Designing a minibinder for a Bdellovibrio four-helix bundle

How can a small protein grip a helical surface where greasy side chains lie among charged ones? It must cover the nonpolar groups without stranding charges away from water or a partner. That is the problem posed by this four-helix bundle copper-binding protein from an unclassified Bdellovibrio. The structures and binding effects here all come from computation, not experiment.

Target: MIPNPSQDSDTAKAIKACFSCSRTCLETLQYCLHQKVSKFTGKQLAILQFCADSCQTSAGMMMADISIHHQSCELTFELCTRCAEECERYQDDTVMSRCADECRRCADICRAMAGMTVQISGNGGREATKPARP

Starting binder, with 63 residues and two helices: NLKEMLKELLEKLKEAFDKFDEFEAKEASGDGDDEDVEEIEEIIKEVREHFKKIQEEYEKELQ

Co-folded model of the target and the binder:
Amino acid sequence: MIPNPSQDSDTAKAIKACFSCSRTCLETLQYCLHQKVSKFTGKQLAILQFCADSCQTSAGMMMADISIHHQSCELTFELCTRCAEECERYQDDTVMSRCADECRRCADICRAMAGMTVQISGNGGREATKPARP
Amino acid sequence: NLKEMLKELLEKLKEAFDKFDEFEAKEASGDGDDEDVEEIEEIIKEVREHFKKIQEEYEKELQ
């Protein structure tokens, strides 16, 4: 699925980050399921699933230009943050460390998407200085 | 209505995490049992179904 070029913006970057994070979470979930049953908790497996689902949902809403995508991004930020925290418990595991890094990157991008939307819609400033843009 | 569906998902997620916290506390005390595990599995299934319904709904708007 290729982002629409007419929306070449921070939104396009967020869409790519969400799909990448979702894929990483699913690959990590599969990895965890092939390890010893007692190594990972059911909560940790569930968080990987929820994070992947949330990333796909946020990316889909952004691609469809659905007005509440900022609310979905807030949720994705929270789930990616929790997922990263769980993965970081296993710092000697390179698969888990990679997943944590990806989730934190996605969380930062989703927080920016939610904050940018809130700033635009909630800003009462009349003549706010425009960002440096050509 | 995707907004209401997202609100319902948020409520289910809060419920799921509350149950995760309760179960972890029971495990630390040695009190966890099979009924707790089944409850957690059901909540996970419900959360996943909510995500799927939301995804199906917005896919109609992509068409």

Each variant is made from the best design so far and compared with it. Mutations always refer to the binder.

1. Q: In helix 2, binder R48 lies against target Q49 and F50 and forms a salt bridge with target D53. What does R48H do? A: The predicted effect is positive, and H48 is kept. Histidine hydrogen-bonds to D53, while binder I40 gains contact with target G42. A shorter, less flexible polar partner may satisfy this aspartate at less cost.

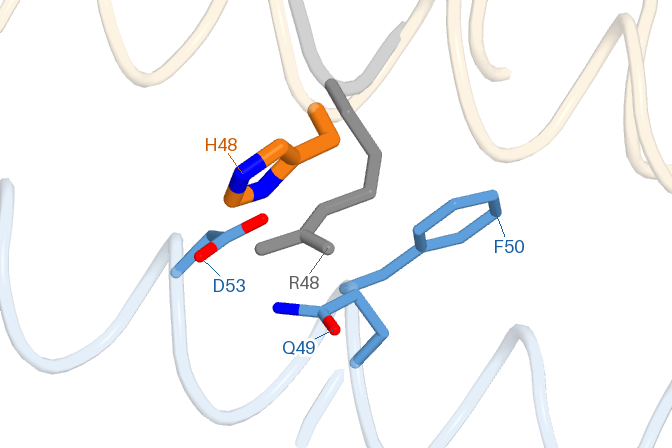
R48H beside target Q49, F50 and D53, with the old side chain gray, the new one orange and target residues blue. In every panel, a dashed line is a polar contact in that particular model; the discussion ignores those that don't recur across predictions.

2. Q: In helix 1, binder E24 pairs with target K43 but also sits near the like-charged target E86. How does E24M fare? A: It is expected to be a weaker binder, so E24 stays. Methionine finds no lasting contact, and binder I40 and Q55 lose some packing. Giving up the salt bridge probably outweighs any relief from repulsion.

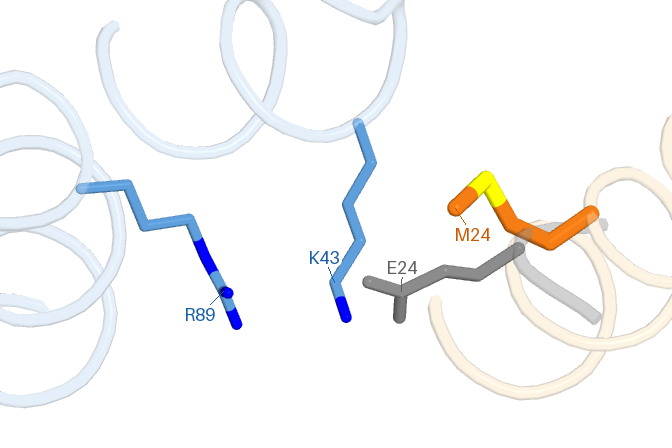
E24M with target K43 and R89.

3. Q: Binder L6 touches target I68, and binder I40 target G42. Binder F51 meets target D53, S54 and L75, while binder Q55 hydrogen-bonds to target D53's backbone and to T57. What follows from L6I/I40A/F51M/Q55R? A: The predicted effect is negative, and the set is dropped. I6 reaches more target residues and M51 shifts to target F50 and L79, but A40 loses contact and R55 only grazes the surface. The lost hydrogen bonds and aromatic ring may matter, though no single mutation can be blamed.

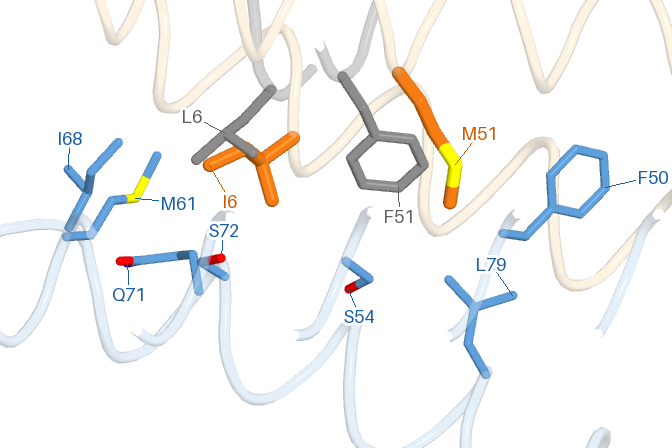
F51M and L6I among target F50, S54, M61, I68, Q71, S72 and L79.

4. Q: Binder K3 rests on target I68, and binder K14 has no stable contact. What about K3R/K14R? A: This variant is expected to be a stronger binder, and both arginines carry forward. R3 still rests on I68 and R14 has no regular partner, so the contacts leave the gain unexplained.

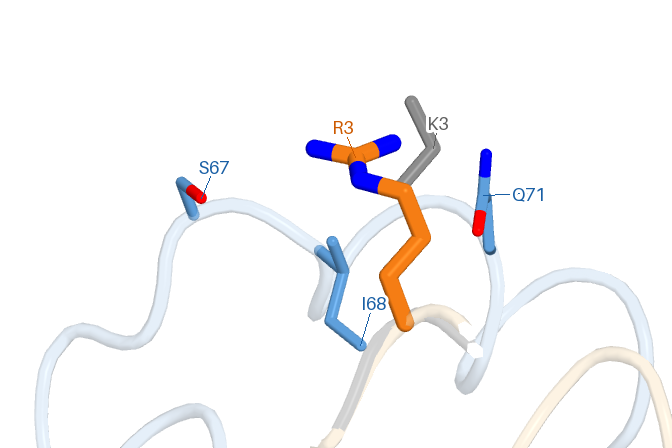
K3R with target S67, I68 and Q71.

5. Q: Binder L2 and R3 touch target I66 and I68, respectively, and binder L9 brushes target L75. What happens with L2A/R3W/L9G? A: The predicted effect is strongly negative, and the variant is discarded. No reliable bound arrangement emerges. Trimming two leucines removes nonpolar surface and glycine may loosen the helix, though the bulky tryptophan could also contribute.

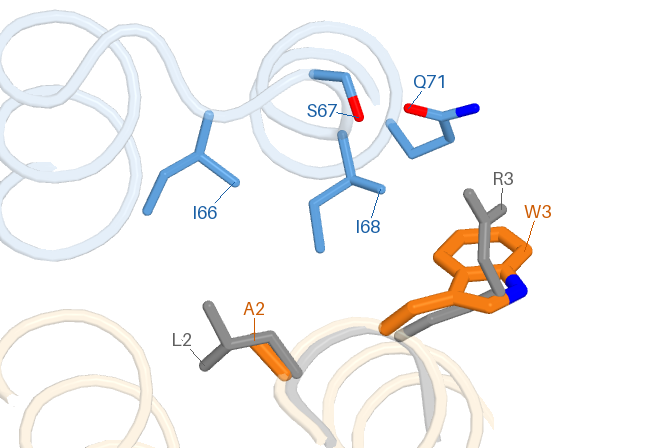
R3W and L2A near target I66, S67, I68 and Q71.

6. Q: Binder R3 leans on target I68, a nonpolar neighbor. What does R3F do alone? A: A weaker binder is expected, so arginine remains. Phenylalanine touches the same isoleucine and adds no partner. Perhaps this position favors a long side chain with a polar tip that can stay in water.

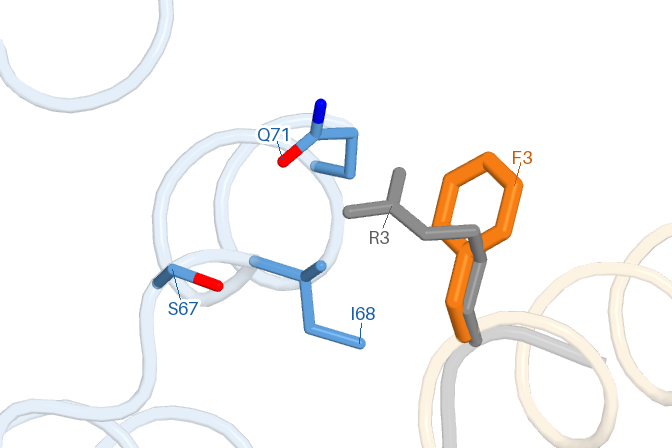
R3F with target S67, I68 and Q71.

7. Q: Binder E11 has no lasting contact, binder L13 touches target F50 and L75, and binder V47 touches F50. Binder Y58 hydrogen-bonds to target Q56's backbone and covers target T57, G60, M61 and I66. How does E11A/L13V/V47I/Y58H compare? A: The predicted effect is positive, and all four are adopted. A11 stays unengaged, V13 meets target L75 and L79, I47 keeps F50, and H58 retains only G60 and M61. Binder L2 and L6 gain M61, while binder F17 and F20 lose some contacts. The helices may seat better, but credit belongs to the set.

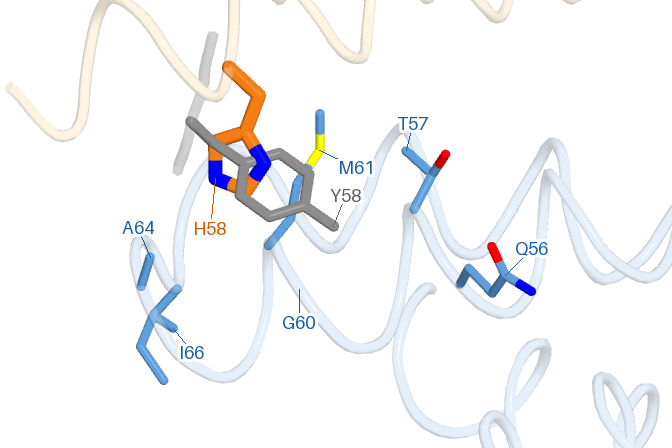
Y58H with target Q56, T57, G60, M61, A64 and I66.

8. Q: Binder L10 lies against target E74, L75 and E78. With two acids nearby, what comes of L10K? A: It is expected to be a much weaker binder, and leucine stays. Lysine forms a salt bridge with E74 and still touches L75, but binder R14 loses the bridge it has by now formed with E74. Lysine probably just displaces an existing partner while sacrificing leucine's nonpolar fit.

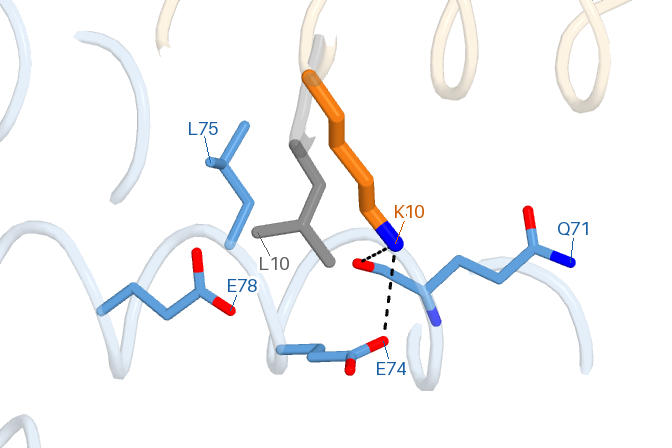
L10K among target Q71, E74, L75 and E78.

9. Q: Binder L6 contacts target M61, I68, Q71 and S72, binder L10 contacts target E74, L75 and E78, and binder L62 skims target A64. What does L6W/L10F/L62S do? A: The predicted effect is sharply negative, so none is retained. W6 spreads to target T57 and L75, F10 keeps the same neighbors, and S62 grazes target I66. Binder L2 loses M61 and binder R14 loses its bridge to E74, suggesting that the larger rings disturb the fit nearby.

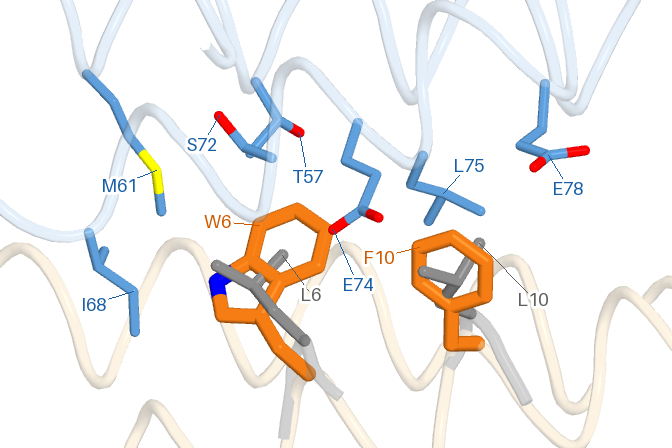
L6W and L10F with target T57, M61, I68, S72, E74, L75 and E78.

10. Q: Binder R3 now touches target Q71, binder L10 sits on target E74, L75 and E78, and binder D21 pairs with target R82. And R3I/L10F/D21W? A: A far weaker binder is expected, and the set is rejected. Its placement on the target is uncertain. Losing the acid opposite R82 is a plausible cause, as is L10F, shared with the previous variant, but neither is tested alone.

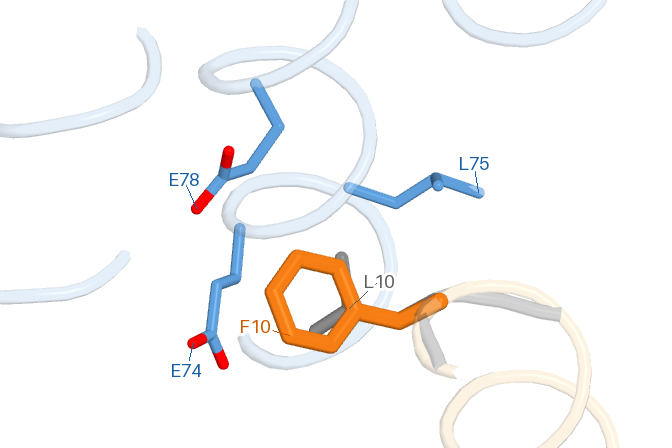
L10F with target E74, L75 and E78, the variant overlaid on the earlier design's pose.

11. Q: Binder F17 covers target L79 and R82, binder F20 covers target K43 and I47, and binder I47 meets target F50. What results from F17M/F20Q/I47V? A: The predicted effect is heavily negative, and the original residues stay. No trustworthy complex is obtained. Since valine served at binder position 47 earlier, the loss of two aromatic rings is the likelier cause.

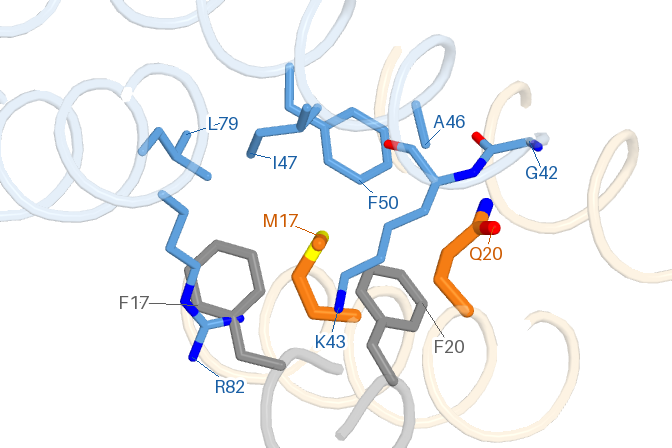
F17M and F20Q near target G42, K43, A46, I47, F50, L79 and R82.

12. Q: Binder K12, H50 and the loop residue D31 make no sustained target contact. What is the effect of K12T/D31E/H50R? A: The variant is expected to be a stronger binder and becomes the best design so far. The new residues do not engage the target either. Contacts offer no explanation, though an effect on the binder's own fold is possible.

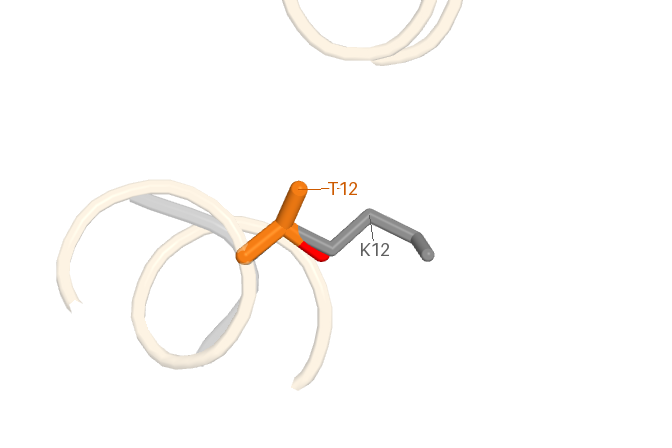
K12T, with no target residue near enough to draw.

13. Q: Binder F23, E39 and E49 also lack steady partners on the target. How does F23H/E39Y/E49Q turn out? A: The predicted effect is about neutral, and it is not adopted. H23 brushes target K43, while Y39 and Q49 remain unengaged. Binder F17 gains target I47 and binder I40 gains K43, but binder E24 loses its bridge to K43. These shifts may cancel.

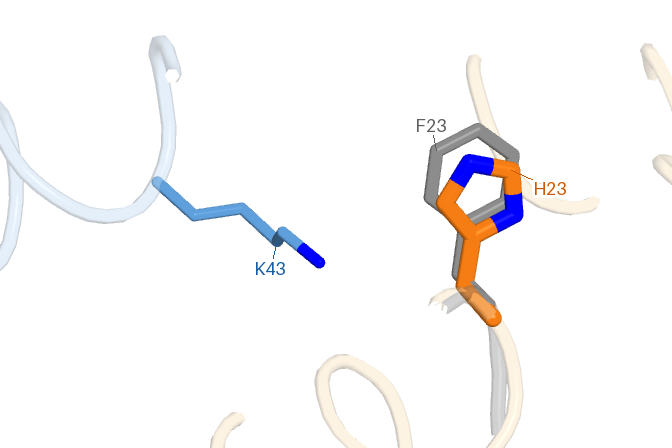
F23H beside target K43.

14. Q: Binder L2 sits on target M61 and I68, and binder L9 on target L75. What does L2I/L9Y bring? A: Expect a much weaker binder, so both leucines remain. The model cannot place this variant with confidence. Isoleucine branches closer to the backbone and tyrosine is larger, so either might spoil a fit that suits leucine.

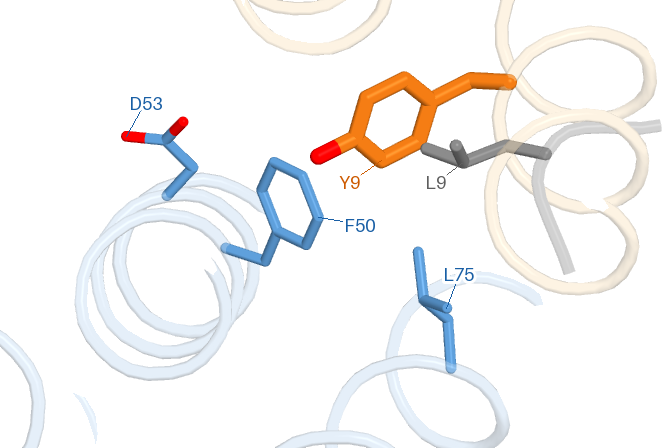
L9Y near target F50, D53 and L75.

15. Q: Binder F23, E46 and the loop residue D33 have no regular target contact. What happens with F23H/D33T/E46D? A: The predicted effect is positive, and all three carry forward. H23 again grazes target K43, T33 and D46 stay unengaged, and the surrounding contacts shift as in variant 13. The different outcome therefore points to the accompanying mutations, for reasons the contacts do not reveal.

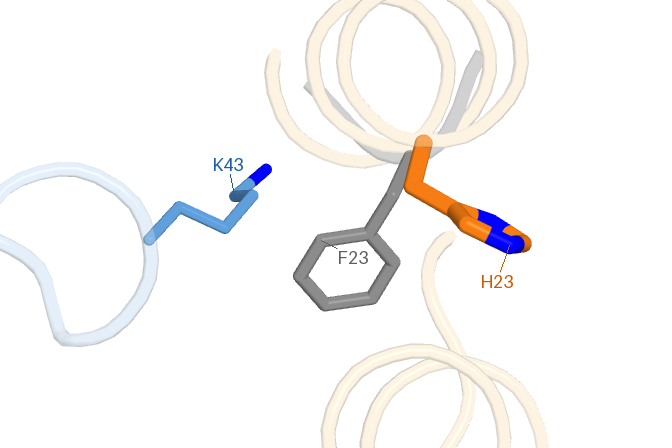
F23H with target K43.

16. Q: Binder L2 contacts target M61 and I68, binder H23 skims target K43, and binder I44 lies on target A46 and F50. What of L2F/H23Q/I44V? A: This is expected to be a far weaker binder and is set aside. F2 and V44 keep the same partners, but Q23 and binder I40 lose K43. Such small contact changes hardly explain the drop, although altered side-chain sizes may worsen the fit.

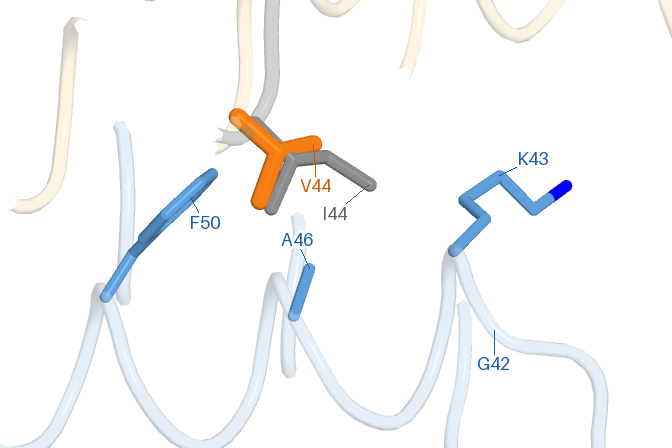
I44V with target G42, K43, A46 and F50.

17. Q: Binder E59 and the loop residue G32 have no lasting contact, and binder L62 just reaches target A64. What does G32A/E59A/L62T do? A: Predicted binding is essentially unchanged, and the mutations are not kept. Neither alanine engages, and T62 only brushes target A64 and I66. These positions probably contribute little to the interface.

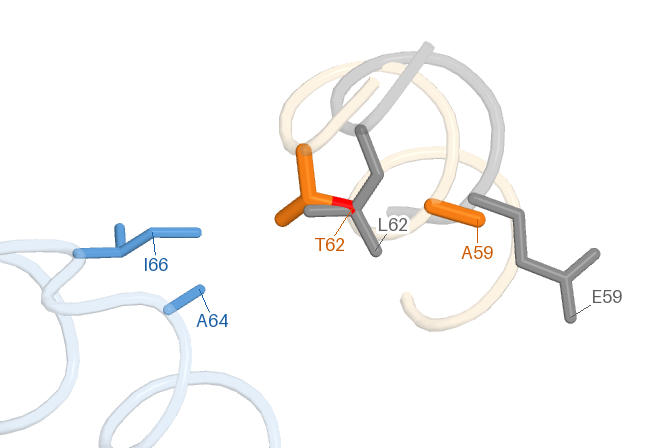
L62T and E59A near target A64 and I66.

The overall best is variant 15, expected to be a much stronger binder than the start, with a confidently modelled interface.

Final binder: NLREMLKELLATVREAFDKFDEHEAKEASGEGTDEDVEEIEEIIKDIHERFKKIQEEHEKELQ

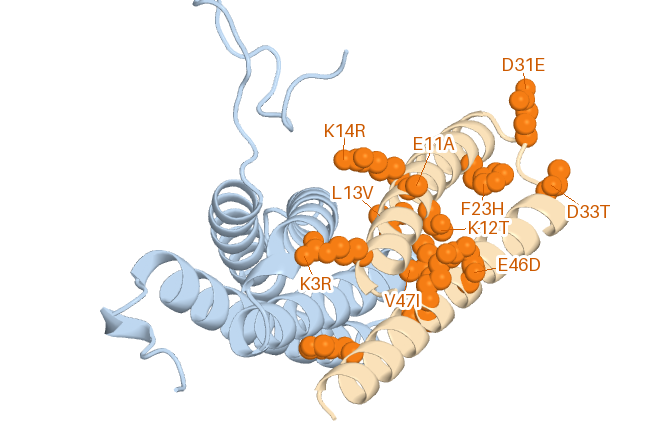
The final complex, with the target pale blue, the binder pale orange and side chains that differ from the start as orange spheres.

What does this target want? The predictions favor a continuous nonpolar face with closely matched side-chain sizes. Binder leucines 2 and 6 cover the region around target M61, while binder L9, L10 and V13 gather on target L75. Binder F17 and F20 lay aromatic rings around target I47. Binder I44, I47 and F51 surround target F50, with the compact, polar H48 alongside and binder H58 against target G60 and M61.

Around that face, the predictions favor complementary polar groups: binder R3 hydrogen-bonding to target Q71, binder R14 pairing with target E74 and E78, and binder D21 and E24 pairing with target R82 and R89, respectively.

They disfavor lysine at binder position 10, methionine at 24 and phenylalanine at 3, each tested alone. Combined mutations also caution against reshaping the helix 1 leucines or removing the rings at 17 and 20. An added contact or salt bridge is no guarantee of better predicted binding, especially when it costs a neighbor its partner.